The target was a nitroreductase from Actinomycetota, possibly one domain of it, with the sequence: MGSSKHPNATPETPMLIPGKVEDFLNKYFAPFANASAKKMPFFSVVKHVGRTSGKAYETPVSSFQKGNVLAIGLVHGKTNWAKNVLAAGEADVKLPKGKVVHITNPRIVPVRSNAPELPRQAQAMLKRSAVFAADIV

The starting design was a 67-residue minibinder with the sequence: MEEFWRLMLDPAYRVRRKIRRAIVAAGGNDPELDDLLRLANQTIALFKRILRDPFLQRVYFPEGFSQ

Predicted starting complex, target first:
Amino acid sequence: MGSSKHPNATPETPMLIPGKVEDFLNKYFAPFANASAKKMPFFSVVKHVGRTSGKAYETPVSSFQKGNVLAIGLVHGKTNWAKNVLAAGEADVKLPKGKVVHITNPRIVPVRSNAPELPRQAQAMLKRSAVFAADIV
Amino acid sequence: MEEFWRLMLDPAYRVRRKIRRAIVAAGGNDPELDDLLRLANQTIALFKRILRDPFLQRVYFPEGFSQ
């Protein structure tokens, strides 16, 4: 099935889930999944602003940290939250235990890159996906 | 993390049940409903695969479920 035409997929930021499955998940599960994830202590929350609308959003993510580098695997490709943070150049992130950190220098580390500065879990993800990385200030 | 992915299975089964009922109501001749059923089955299989692997539970986060 032609997943390469999905707006979240680029050669550097592939989707690990077929685009039709991704759209199905977004249509039927996203509000429940996002609400549930925000209540659990395992997820970070990215606070971002729509690059067109100016509207504020909060997106739960699974993040990893090594030193001042925060990394999030882009299993779903280059999604709207990632595009929003890249456009803003900064964001606040609520870490799993509730501490809010500020991130700058958002960047996409392309699939199959060698990036030893990233957390080990994010380096493992680079074999099959891109990684969103940023610096905690 | 396992707790989150277990929570996803119940609504996935409920969505599949609703699609199956719609197929019966339509007389089994609706290709869009057939496609939806296939997608629901693929979603359930994905969640079950994630439940078997703690690493996948961490990396297959639903951030793509956002807009």
């Amino acid at each position: 099935m032609g997943s390469s035409k999905h707006p979240n997929a680029t050669p550097e930021t592939p989707m690990l889930i077929p685009g039709k499955v991704e759209d199905f998940l977004n249509k039927y599960f996203a509000p429940f999944a996002n609400a549930s994830a925000k209540k659990m202590p395992f997820f970070s929350v990215v606070k971002h602003v729509g690059r067109t609308s100016g509207k504020a959003y909060e997106t739960p993510v699974s993040s990893f940290q090594k030193g001042n580098v925060l990394a999030i695997g882009l299993v779903h490709g280059k999604t709207n939250w990632a595009k929003n943070v890249l456009a803003a150049g900064e964001a606040d992130v609520k870490l799993p235990k509730g501490k809010v950190v500020h991130i700058t220098n958002p960047r996409i580390v392309p699939v199959r890159s060698n990036a030893p500065e990233l957390p080990r879990q994010a380096q493992a993800m680079l074999k099959r996906s891109a990684v969103f990385a940023a610096d905690i200030v | 993390m396992e707790e989150f992915w277990r929570l996803m299975l119940d609504p996935a089964y409920r969505v599949r049940r609703k699609i199956r009922r719609a197929i019966v109501a339509a007389g089994g001749n609706d290709p869009e409903l057939d496609d939806l059923l296939r997608l629901a089955n693929q979603t359930i299989a994905l969640f079950k695969r994630i439940l078997r692997d703690p690493f996948l539970q961490r990396v297959y986060f639903p951030e793509g479920f956002s807009q």

The site had two main parts. A helical stretch of the target presented V21, F24, L25, F29, F32 and A33 to the binder's first two helices, with the target's K20 at one end and its M40, F42 and F43 at the other. The binder's third helix and C-terminal loop lay along target residues P60 to F64 and reached V75, H76, W81 and M125. All structures and effects described here were predicted by a structural model and remain unverified by experiment. Each mutant was compared with its parent, the best design up to that point.

One would expect the L7D/P62N mutant to bind the target about as tightly as the parent. In the binder's first helix, L7 had only grazed the target's F32 and M40, and aspartate made no lasting contact. In the C-terminal loop, N62 traded the proline's contact with target A33 for hydrogen bonds to the target's S62, G73 and H76. Some first-helix packing was lost, so gains and losses may have cancelled. The parent was retained.

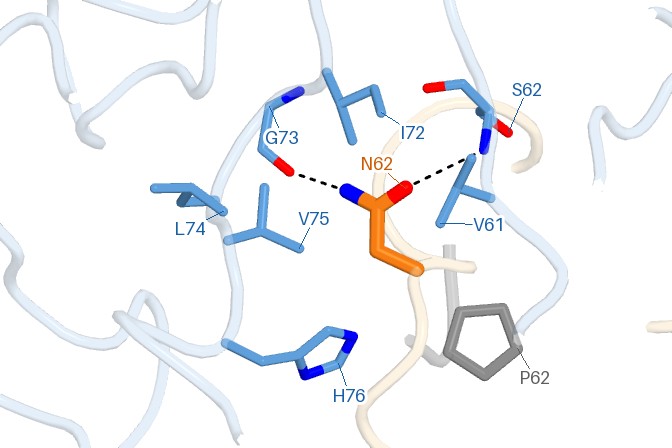
P62N is shown near target S62, G73 and H76, with the old side chain in gray, the new one in orange and target residues in blue. Only one of the repeated predictions is pictured each time, with dashes for its possible hydrogen bonds; only those that persist from model to model count as bonds in the text.

Mutant F47D, modelled against the target, showed a loss in affinity and was dropped. F47, in the binder's second helix, had rested on target L25, and the mutant could not be placed reliably. A carboxylate is costly to strip of water and probably suited this nonpolar spot poorly.

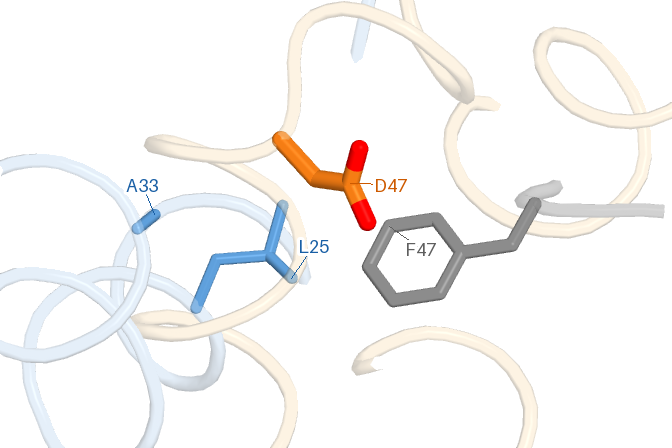
F47D is overlaid on the parent's pose beside target L25 and A33.

When T43W/G64H was modelled, the complex was destabilized, and the parent stood. The binder's T43 had sat against target F24 and L25, whereas G64 in its loop had no regular partner. Tryptophan may have crowded the second helix off the target, or the loop may have needed glycine's flexibility, but the mutant's placement was too uncertain to tell.

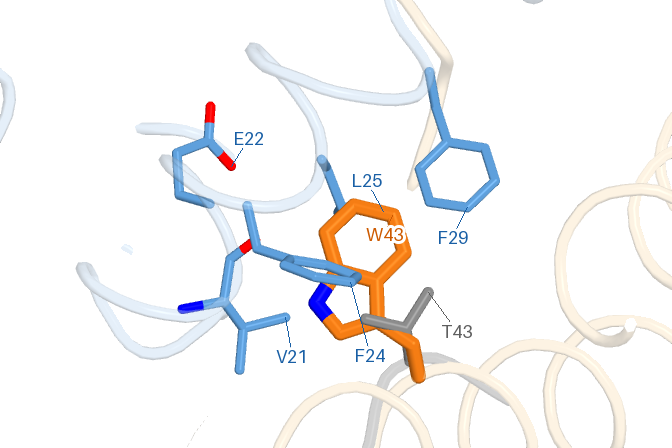
T43W is overlaid on the parent's pose among target V21, F24, L25 and F29.

The next edit was A12Y, and the result was predicted to be a looser binder than the parent. A12, in the binder's first helix, had touched the ring of target F29. With tyrosine no dependable binding arrangement emerged, suggesting too little room for a second ring. Alanine stayed.

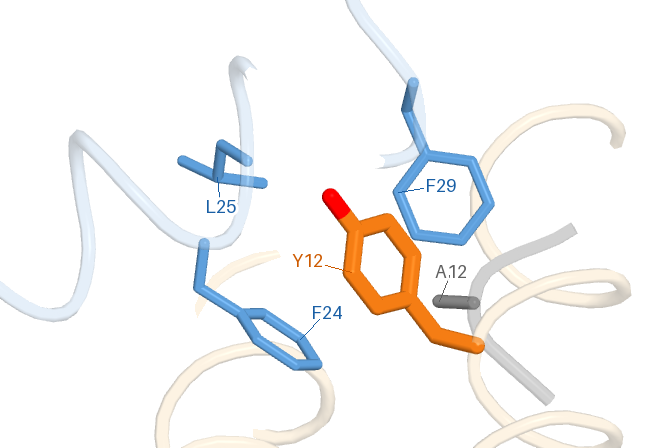
A12Y is shown with target F24, L25 and F29.

The model suggested that F4V/F61V left affinity about where it was. At binder position 4, valine still met the target's S36 and M40 but no longer reached A33, A37 or F43. At binder position 61, valine preserved the packing against target F43 and P60 to S62, as well as the backbone hydrogen bond to H76, so that ring appeared dispensable. Neither edit was kept.

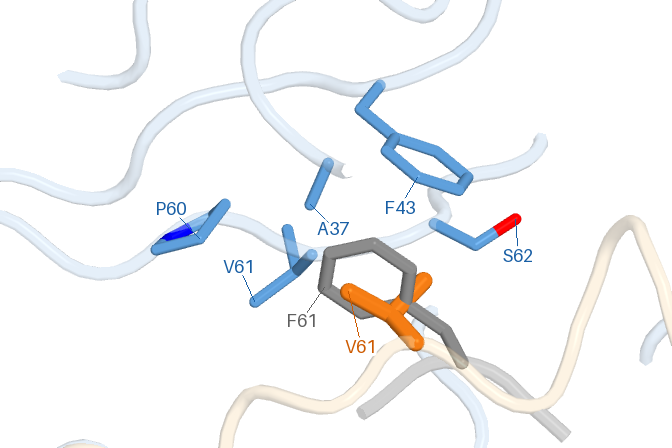
The binder's F61V is shown with target F43, P60, V61 and S62.

One would expect the L36R mutant to bind far more tightly than the parent, and it became the new parent. Leucine in the second helix had leaned on target F24. Arginine gave this up and lay near target K27, a like charge, so its own contacts did not explain the gain. Elsewhere, binder V15 now met target Y28 and binder T43 met target F29, hinting that the helices had settled better against the aromatic patch.

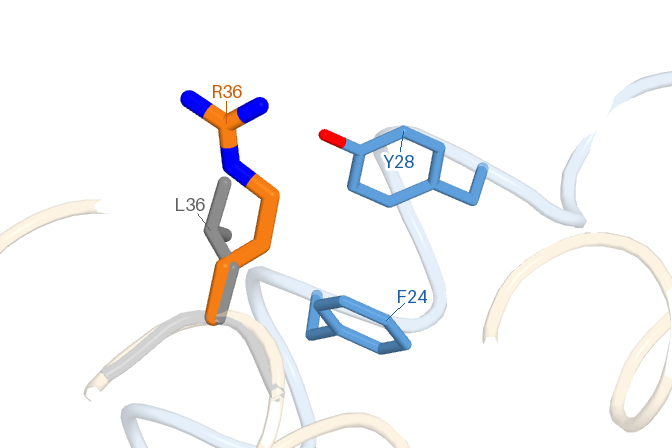
L36R is shown with target F24 and Y28.

Mutant P11H/D35E gave a predicted gain in affinity, and both edits were carried forward. In the first helix, H11 kept the proline's contacts with target F29 and F32 and added a hydrogen bond to the backbone of target Y28. In the second, D35 had lacked a stable partner, but glutamate, one methylene longer, formed a salt bridge with target K20. Either new polar contact, or both, could have been responsible.

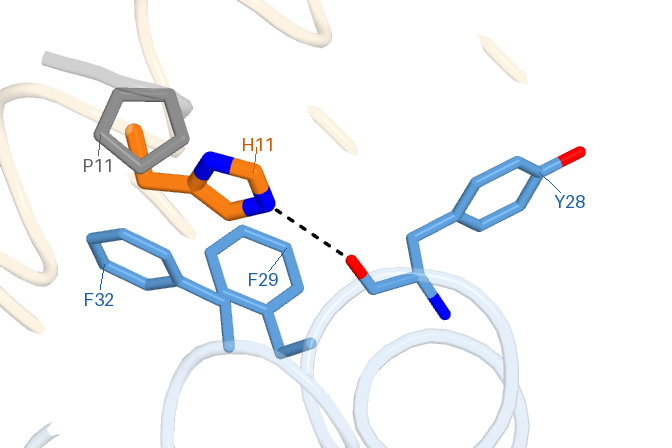
P11H is shown with target Y28, F29 and F32.

When Y60M was modelled, the stability of the complex was essentially unaffected. Methionine in the binder's loop lay against target I17 and V75 just as tyrosine had, suggesting that these aliphatic residues needed a nonpolar neighbour more than a ring or hydroxyl. The parent was unchanged.

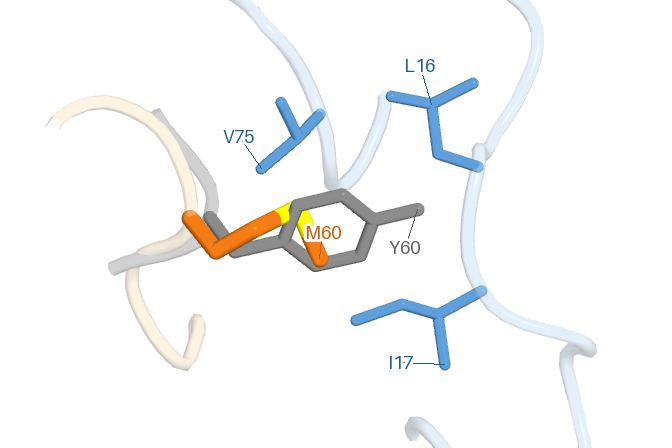
Y60M is shown with target L16, I17 and V75.

M8H/T43I was evaluated next and yielded a looser predicted binder, which was set aside. H8, in the first helix, retained methionine's contacts with target F32 and A33. I43 added target V21 and L25 to threonine's partners, F24 and F29. However, binder E35 lost its salt bridge, and binder M1 and F4 lost touch with target F43 and A33, respectively. Extra local packing may have come at the expense of the wider fit, though neither edit was tested alone.

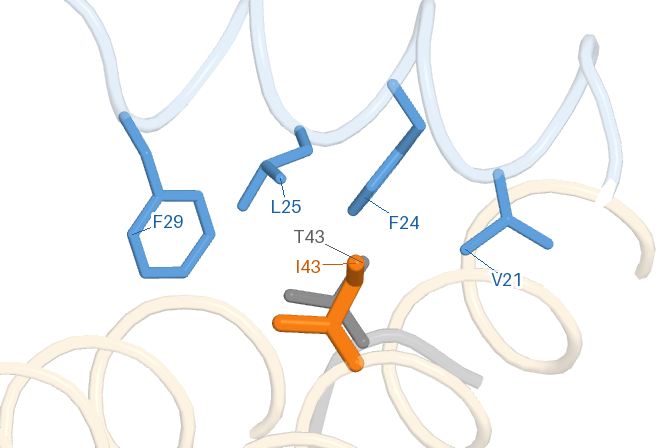
T43I is shown with target V21, F24, L25 and F29.

The model suggested that F61A left affinity higher than before, and the edit was adopted. In the parent's loop, F61 had spread across target A33, A37, F43, P60 and V61, but lacked the backbone hydrogen bond to target H76 seen at the start. Alanine restored that bond while touching target F43, V61 and S62. Binder R58 also gained a hydrogen bond to target S62, and binder P62 reached target P60. The small side chain probably let the loop lie closer.

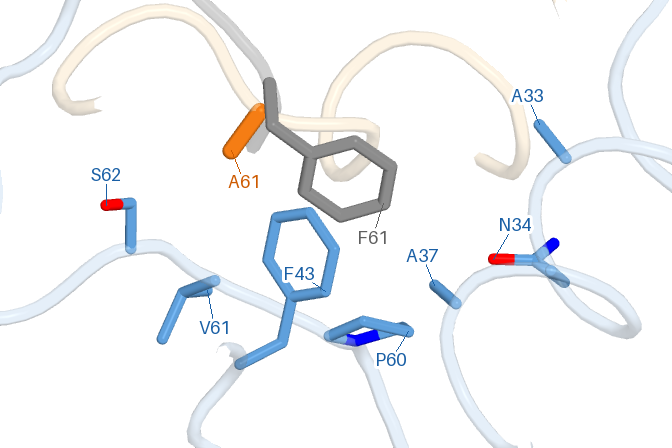
The binder's F61A is shown with target A33, A37, F43, P60, V61 and S62.

One would expect the A12V mutant to bind more weakly than the parent. Valine still touched target F29, but the binder's V15 and T43 both lost contact with that ring. As with tyrosine, added bulk seemed to be the problem, here perhaps propping the surfaces apart. The edit was discarded.

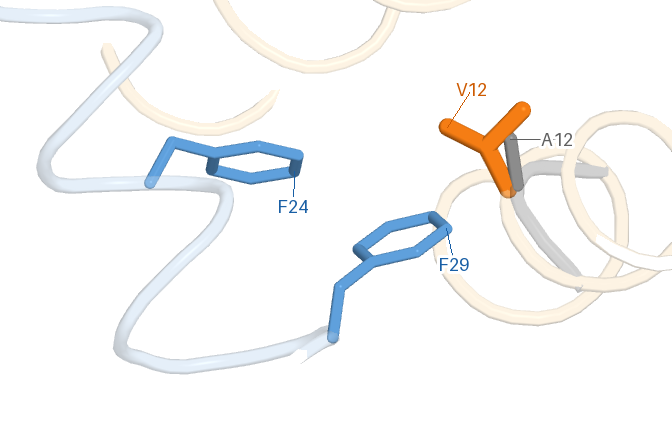
A12V is shown with target F24 and F29.

Mutant E3L showed no appreciable change in computed affinity and was not kept. Glutamate and leucine, near the start of the first helix, both lay against target M40. The methylenes of glutamate apparently supplied all the nonpolar surface this contact could use.

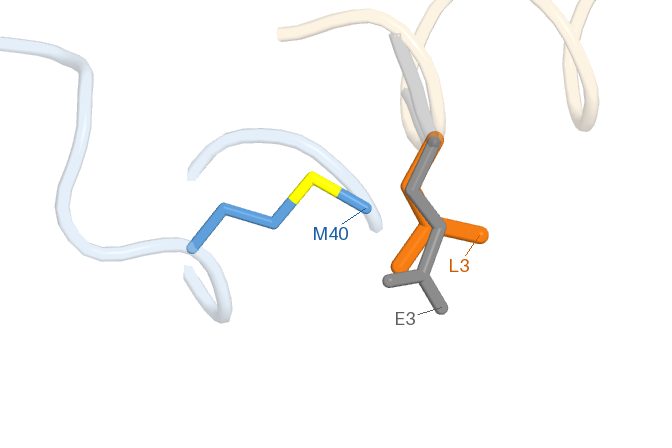
E3L is shown with target M40.

When M1L was modelled, the complex was greatly destabilized, so methionine remained. The binder's N-terminal residue had spanned target F42 and F43, whereas leucine reached only F43. Farther away, binder R36 lost the packing it had by then acquired against target Y28. A long, flexible, sulfur-bearing chain probably suited the two rings better than a branched one, although these changes seemed modest for so large an effect.

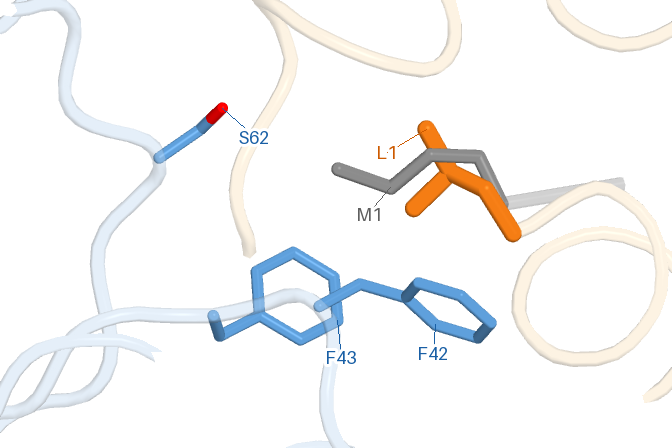
M1L is shown with target F42, F43 and S62.

The pair A12L/L39F was evaluated, and the result was predicted to be a far looser binder. L12 reached target F24 as well as F29. In the second helix, F39 kept leucine's contacts with target K20 and F24 but lost V21. Some new packing appeared elsewhere, yet binder H11 lost its hydrogen bond, and binder E3 and F4 shed contacts. Enlarging two residues beside target F24 may have displaced the first helix. Both edits were rejected.

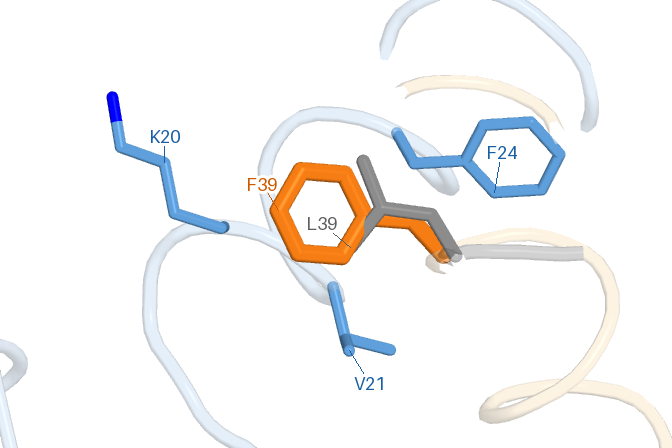
L39F is shown with target K20, V21 and F24.

The model suggested that R38D/V59T raised affinity, and this mutant became the parent. R38, in the second helix, had held a positive charge near target K20, and aspartate removed it without forming a persistent contact of its own. In the third helix, T59 kept the similarly shaped valine's contacts with target F64 and M125, while binder F55 shifted from target Q121 to A124. Relief of repulsion was a plausible cause, but the edits were not separated.

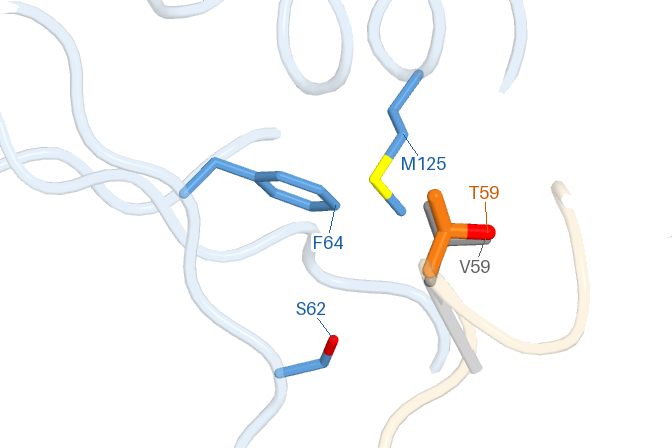
V59T is shown with target S62, F64 and M125.

One would expect the E35Y/F65T mutant to bind more weakly than the parent. Y35 lay against target K20 but could not replace the salt bridge. In the binder's loop, F65 had contacted target A30 and made a backbone hydrogen bond to N26, whereas threonine merely brushed the target's T59. Binder R36 also let go of target Y28 and approached the like charge of K27. Either edit could have contributed, and neither was kept.

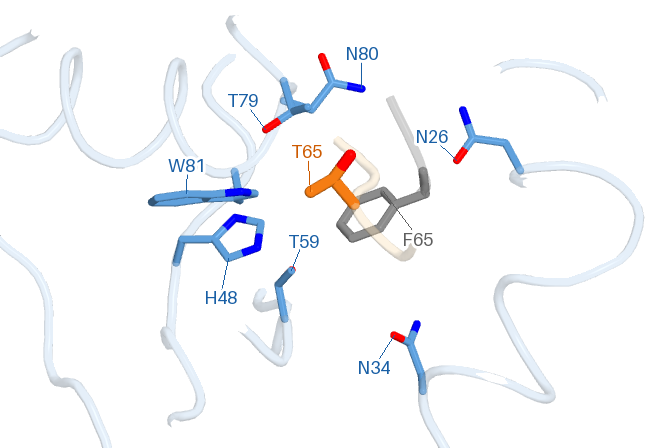
F65T is shown with target N26, N34, T59 and W81.

Mutant L39A gave a predicted loss in affinity and was not adopted. Leucine had covered target K20, V21 and F24, but alanine reached only F24, and binder V15 moved from target F29 to F24. A methyl group was probably too small to fill this space.

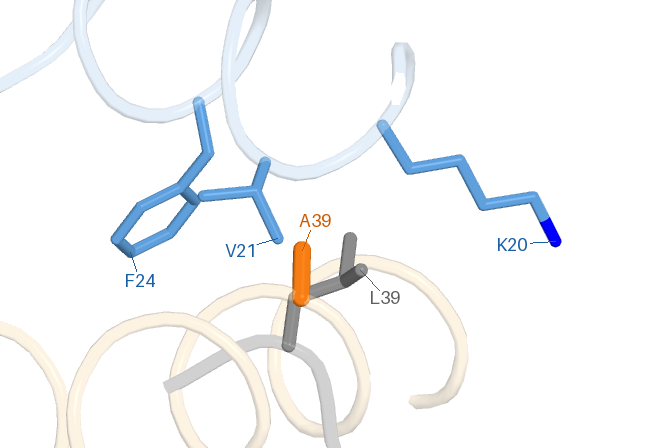
L39A is shown with target K20, V21 and F24.

The best design overall carried P11H/D35E/L36R/R38D/V59T/F61A. It was predicted to bind far better than the start, through a confidently modelled interface, and had the sequence: MEEFWRLMLDHAYRVRRKIRRAIVAAGGNDPELDERLDLANQTIALFKRILRDPFLQRTYAPEGFSQ

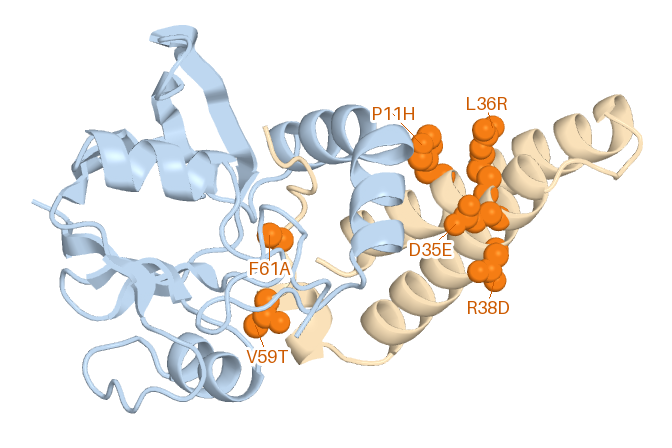
The final complex is shown with the target in pale blue, the binder in pale orange and the side chains that differ from the start as orange spheres.

The predictions favored a close, uncrowded fit over the target's F24, L25 and F29. On the binder, this meant alanine at 12, a medium nonpolar residue such as leucine at 39, compact threonine at 43 and hydrophobic phenylalanine at 47, with methionine at 1 spanning target F42 and F43. Around that core they favored polar residues: binder R36 and H11 hydrogen-bonding to target Y28, and binder E35 pairing with target K20. In the binder's loop they favored a small residue at 61 whose backbone could bond to target H76, while positions 3 and 60 tolerated replacements that preserved their packing.

They disfavored added bulk at binder position 12, aspartate at 47, alanine at 39 and leucine at 1. Less certainly, because the evidence came from paired edits, they also argued against larger residues at binder positions 39 and 43, a positive charge at 38, and giving up the contacts of E35 and F65.